Mutating a nanobody against a DjlA N-terminal domain protein

The surface this nanobody covers is mostly helical, with short loops at its edges, and mixes nonpolar side chains with acidic ones. It belongs to a co-chaperone DjlA N-terminal domain-containing protein from Myxococcota. All structures and binding effects here are model predictions, and experiments might show something different.

Target sequence: MQHPSVNDPARHAEIGLCVLLAVADGDISEGEIGALSSRLGSLVGDEVPAIALGAIVESEISKMSALGPDRYVRTLVDRLPRARRQAALRGALVVAFADGLAPEEERMFRDVAIELGIEGPTADTMLDEVRGGVPGPPSV

Starting nanobody: EVQLVESGGGLVQTGDSLRLSCAASGSLRFLISMAWFRQAPGKQRELVARVYSSGRTEYADFAKVRFTISRDTAKQTVYLQMSSLRPEDTAVYYCAVRILINTYWGQGTQVTVSS

Residues are numbered sequentially along each chain, without an antibody numbering scheme. Each step makes one mutation in the baseline, the best design up to that point, and is judged against it.

We begin by modeling S54A in CDR2, and it appears to enhance binding. The serine lies against the target's P103 and E104 and hydrogen bonds to E104. Alanine gives up that bond but keeps both contacts, and the binder's Y52 now reaches E104 too. A small nonpolar group seems sufficient here. S54A joins the baseline.

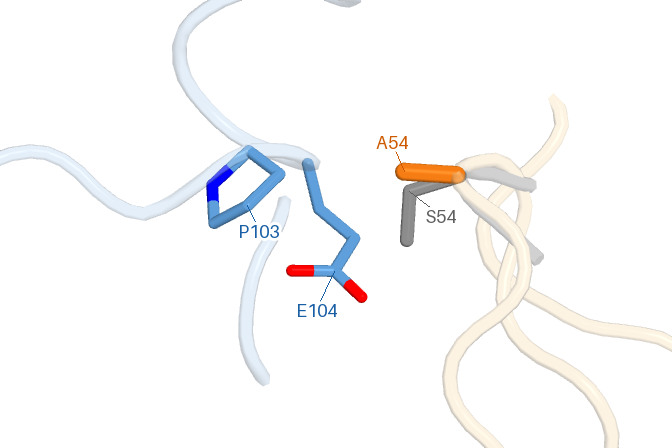
S54A beside the target's P103 and E104, with the old side chain gray, the new one orange and target residues blue. Here and below, any dashes link polar atoms that lie close in one sampled model; some don't hold up in repeat predictions, and the text doesn't count them.

When you put F30W into CDR1, predicted affinity holds about level. Phenylalanine rests against the target's P69, V73, M108, D111 and E115. Tryptophan keeps these, reaches V112 and hydrogen bonds to D70. Other contacts shift, including one that brings the binder's R71 near the target's like-charged R107. With no net gain, F30 stays.

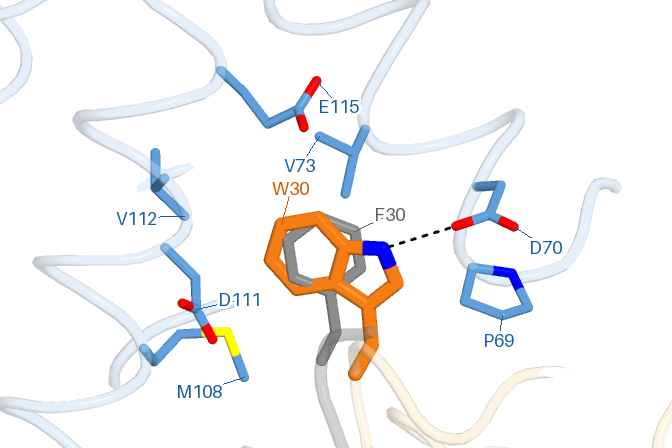
F30W among the target's P69, D70, V73, M108, D111, V112 and E115.

Think of F30M as a predicted downgrade to binding. Methionine retains the target's P69 and M108 but loses V73, D111 and E115. Since both aromatic residues do better, this patch probably prefers a broad ring to a slim, flexible chain.

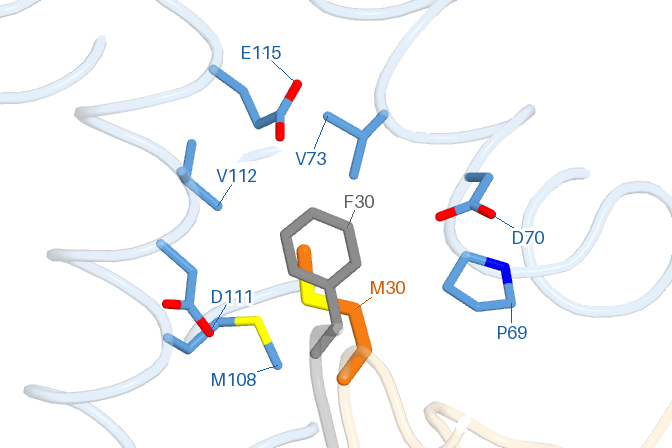
F30M with the target's P69, V73, M108, D111 and E115.

N102D in CDR3 is expected to lower affinity sharply. Asparagine hydrogen bonds to the backbone of the target's S65, whereas with aspartate the model cannot place the binder reliably. Adding negative charge against an acidic surface is a plausible cause.

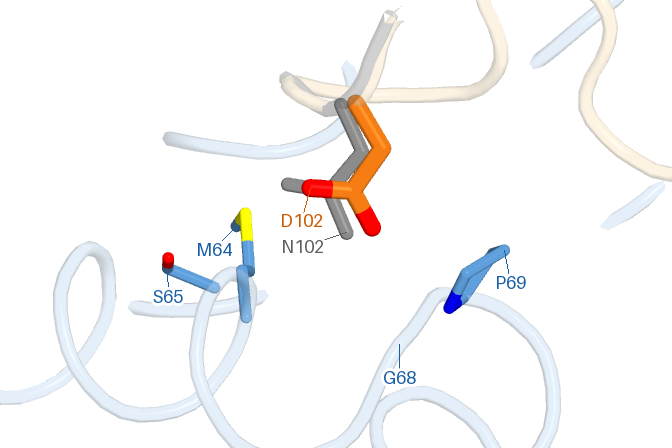
N102D near the target's M64, S65, G68 and P69.

Modeled next is I32V in CDR1, which appears to strengthen binding. Both side chains touch the target's A24, valine with one carbon fewer, and the binder's R98 stops resting against the target's G26. These contacts do not explain the gain. I32V is carried forward alongside S54A.

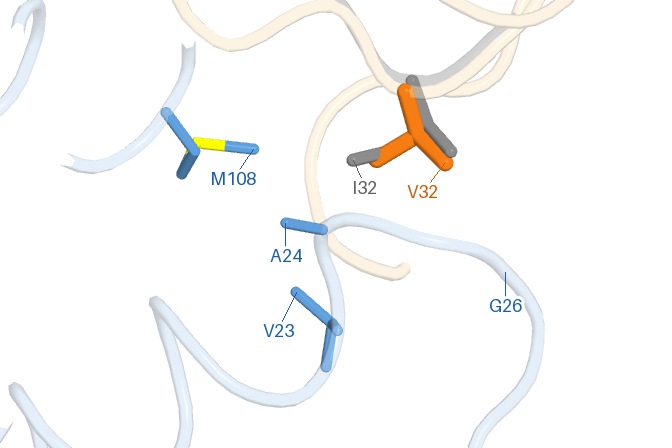
I32V with the target's V23, A24, G26 and M108.

When you put N102D into this updated baseline, predicted affinity falls. Asparagine both leans on the target's S65 and bonds to its backbone, while aspartate only grazes M64, S65, G68 and P69. The penalty is milder than before, but both backgrounds argue against an acid here.

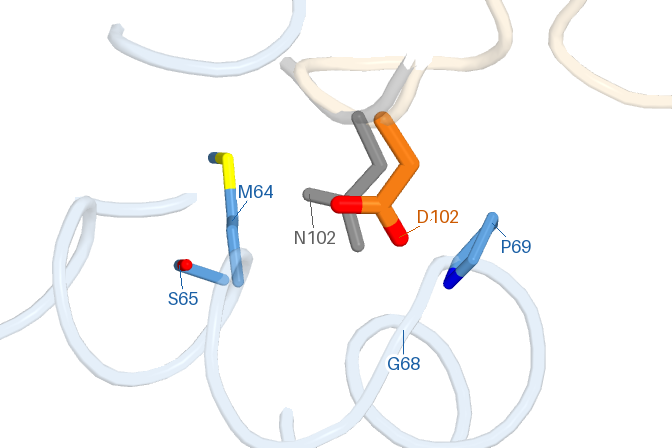
N102D in the I32V background, near the target's M64, S65, G68 and P69.

Think of L100Y in CDR3 as a major downgrade in modeled binding. Leucine nestles among the target's L20, M64, P69 and M108, all nonpolar. Tyrosine yields no dependable complex, perhaps because its rigid ring and polar hydroxyl suit this hydrophobic pocket poorly.

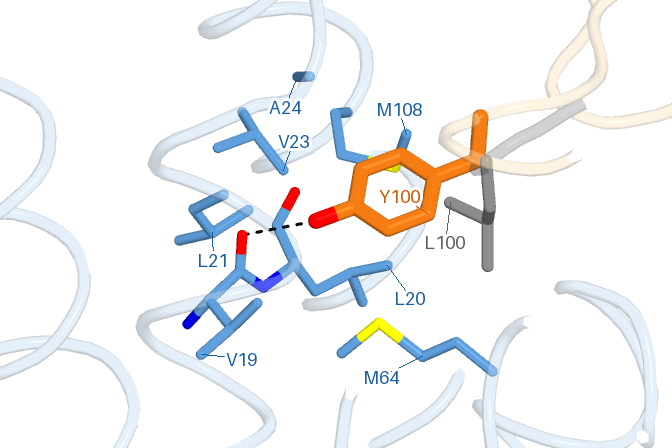
L100Y among the target's L20, V23, A24, M64 and M108.

I101F, next along CDR3, is expected to reduce affinity greatly. Isoleucine contacts the target's V23, I61, M64 and S65. Phenylalanine trades S65 for V19 and I28, and the binder's L100 loses its contact with the target's M64. The ring may disturb its neighbor's fit, so reaching new residues need not help.

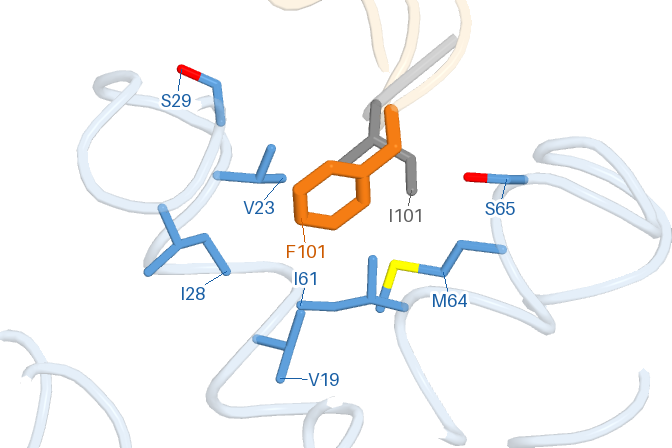
I101F with the target's V19, V23, I28, I61, M64 and S65.

Here we model L31Y in CDR1, and it appears to leave binding essentially unaffected. Leucine only brushes the target's M108, and tyrosine just skims R107 and M108. Elsewhere, the binder's N102 gains a hydrogen bond to the target's S65, while the binder's R29 loses its salt bridge to the target's D70. L31 stays.

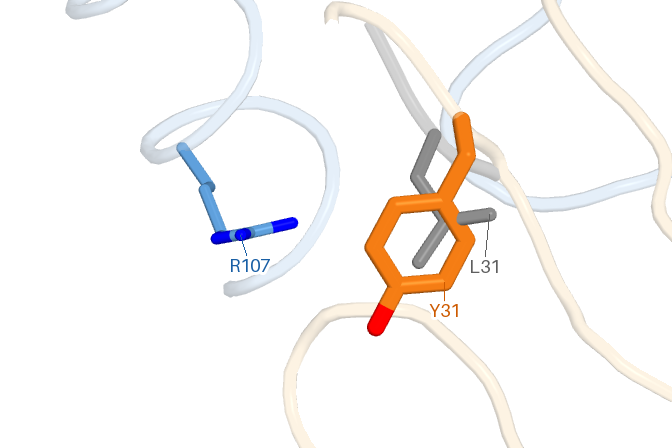
L31Y near the target's R107.

When you put A54K into CDR2, predicted affinity drops steeply. Alanine sits against the target's P103 and E104, but lysine leaves the binder's placement uncertain. Although a positive charge might seem to suit E104, the long chain may lack room, or be repelled by the target's R107.

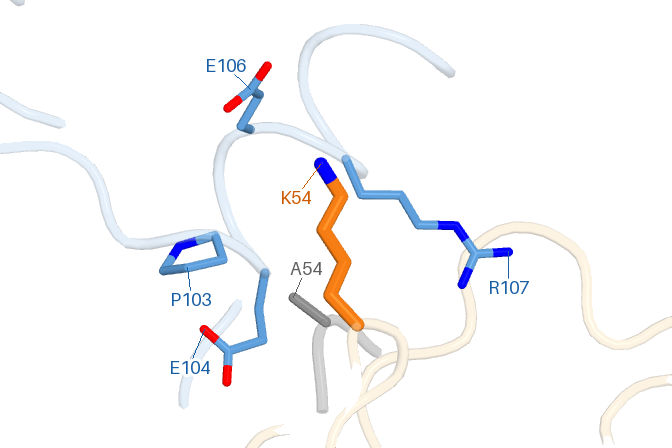
A54K beside the target's P103, E104, E106 and R107.

Think of L31P as a severe downgrade to predicted binding. Proline presses against the target's E104 and M108, where leucine hardly reached M108, but the whole binder shifts. Its F30 loses the target's D111 and E115, and its Y52 loses E104. Proline's constrained backbone may reshape CDR1.

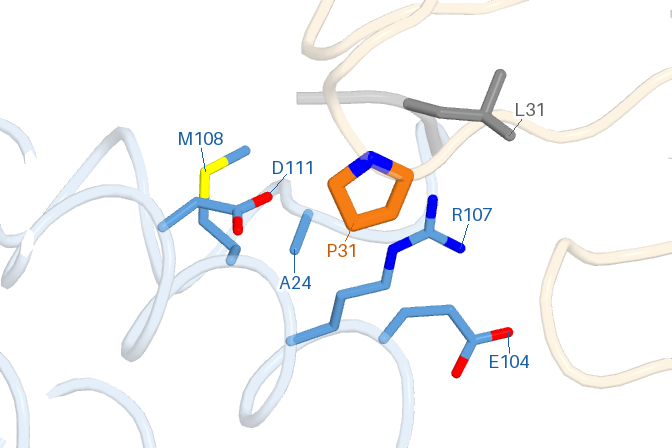
L31P with the target's A24, E104, R107, M108 and D111.

N102T in CDR3 is expected to raise affinity. Threonine gives up asparagine's contact and hydrogen bond with the target's S65 and settles against P69. The binder's F30 gains contact with the target's V112 and a backbone hydrogen bond to D111, though the salt bridge from the binder's R29 to D70 goes. A small, uncharged side chain with a methyl group may seat the binder better. N102T enters the baseline.

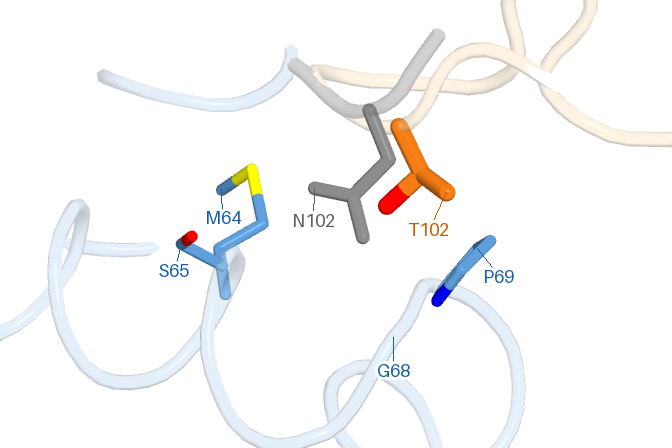
N102T near the target's M64, S65, G68 and P69.

The case modeled now is L31F, and it appears to impair binding. Leucine's faint touch on the target's M108 gives way to no lasting contact, and the binder's F30 loses its backbone hydrogen bond to the target's D111. As with proline, the cost may come through this neighbor.

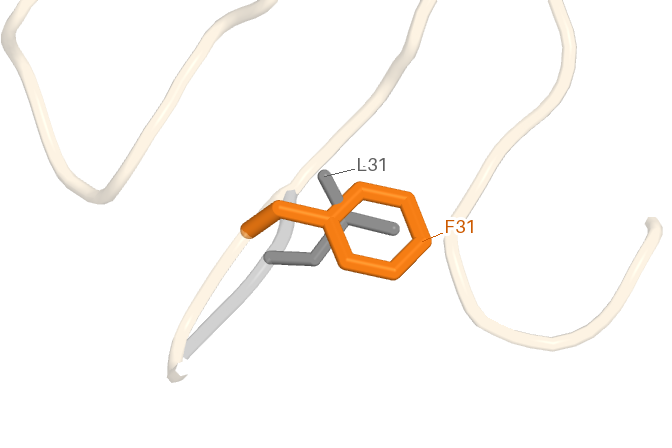
L31F, with no target residue close enough to be drawn.

When you put R98Q into CDR3, computed affinity stays about the same. Arginine lies along the target's D27 and forms a salt bridge with it, which glutamine replaces with a hydrogen bond. A neutral polar partner apparently serves comparably at this loop. The baseline keeps R98.

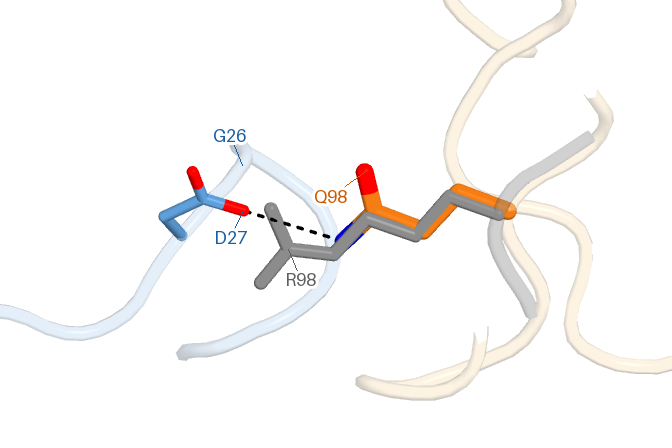
R98Q beside the target's G26 and D27.

Think of I99T, also in CDR3, as a large predicted downgrade. Isoleucine rests on the target's P69, and with threonine the model finds no trustworthy arrangement. The smaller, more polar side chain probably covers the proline ring less well.

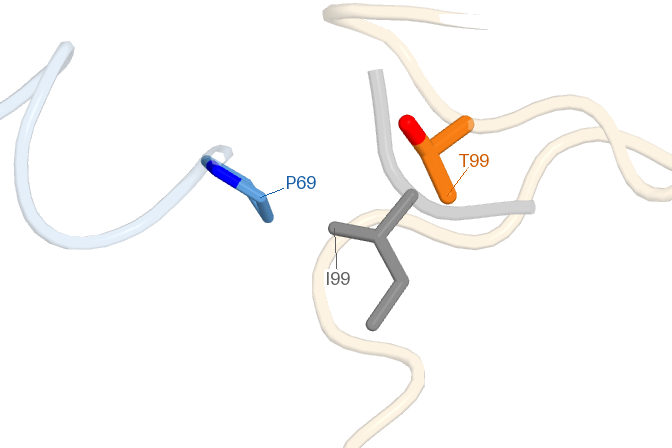
I99T next to the target's P69.

I99W is expected to weaken affinity markedly. Isoleucine's contact with the target's P69 again gives way to an uncertain complex. Tryptophan is hydrophobic but much bulkier, so the two mutations together suggest that size matters here as well as nonpolar character.

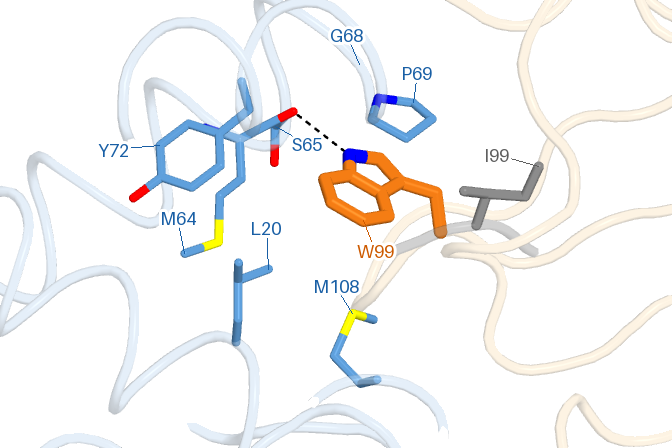
I99W among the target's L20, M64, S65, G68, P69, Y72 and M108.

Modeling Y52D in CDR2 suggests that it badly impairs binding. Tyrosine lies against the target's D25 and E104, while the aspartate variant cannot be placed with confidence. Removing the ring and setting a negative charge between acids could both contribute.

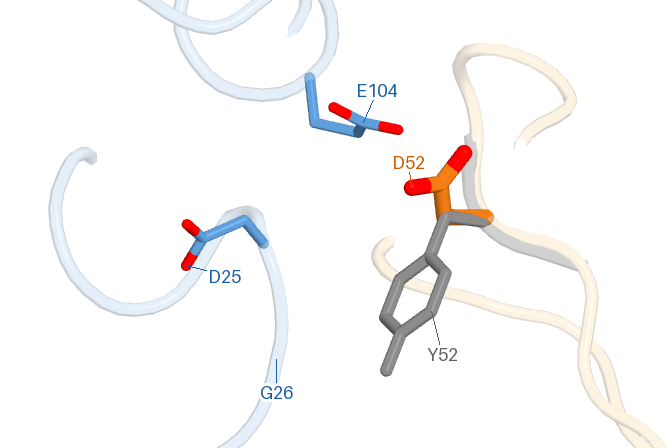
Y52D laid onto the baseline's pose, with the target's D25, G26 and E104.

When you put Y104L into CDR3, predicted affinity falls a long way. The binder's tyrosine only grazes the target's P69, and leucine makes no persistent contact. So small a change at the interface does not explain the loss; the ring may instead support the loop's shape.

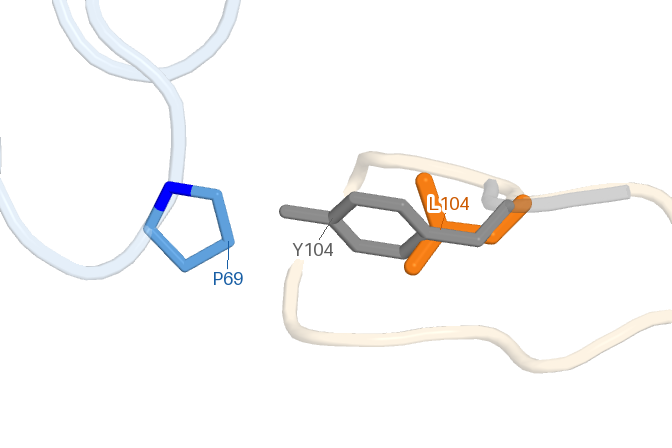
Y104L near the target's P69.

The best design overall carries I32V/S54A/N102T and is predicted to bind far better than the starting nanobody, with a confidently modeled interface.

Final nanobody: EVQLVESGGGLVQTGDSLRLSCAASGSLRFLVSMAWFRQAPGKQRELVARVYSAGRTEYADFAKVRFTISRDTAKQTVYLQMSSLRPEDTAVYYCAVRILITTYWGQGTQVTVSS

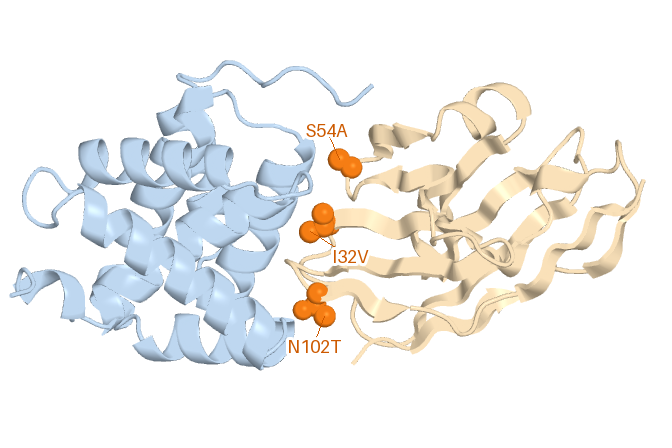
The final complex, with the target pale blue, the binder pale orange and the side chains changed by I32V/S54A/N102T as orange spheres.

For this target, the predictions favor a hydrophobic center built from medium-sized aliphatic side chains. The binder's I99 covers the target's P69, its L100 sits among L20, M64, P69 and M108, and its I101 meets V23, I61, M64 and S65. Beside them, binder position 30 wants an aromatic ring over the target's V73, M108, D111 and V112. Small, uncharged residues are favored at the surrounding binder positions: valine at 32, alanine at 54 and threonine at 102.

At the acidic rim, the binder's Y52 lies against the target's D25 and E104, and its R98 pairs with D27, where glutamine does about as well. The binder's R29 and R56 form modeled salt bridges to the target's E115 and E104, though neither was varied.

In the binder, the predictions advise against aromatic bulk at 99 to 101, threonine at 99, methionine at 30, aspartate at 52 or 102, and lysine at 54. They also favor keeping tyrosine at 104 and avoiding proline or phenylalanine at 31, even though the original residues at these positions scarcely meet the target.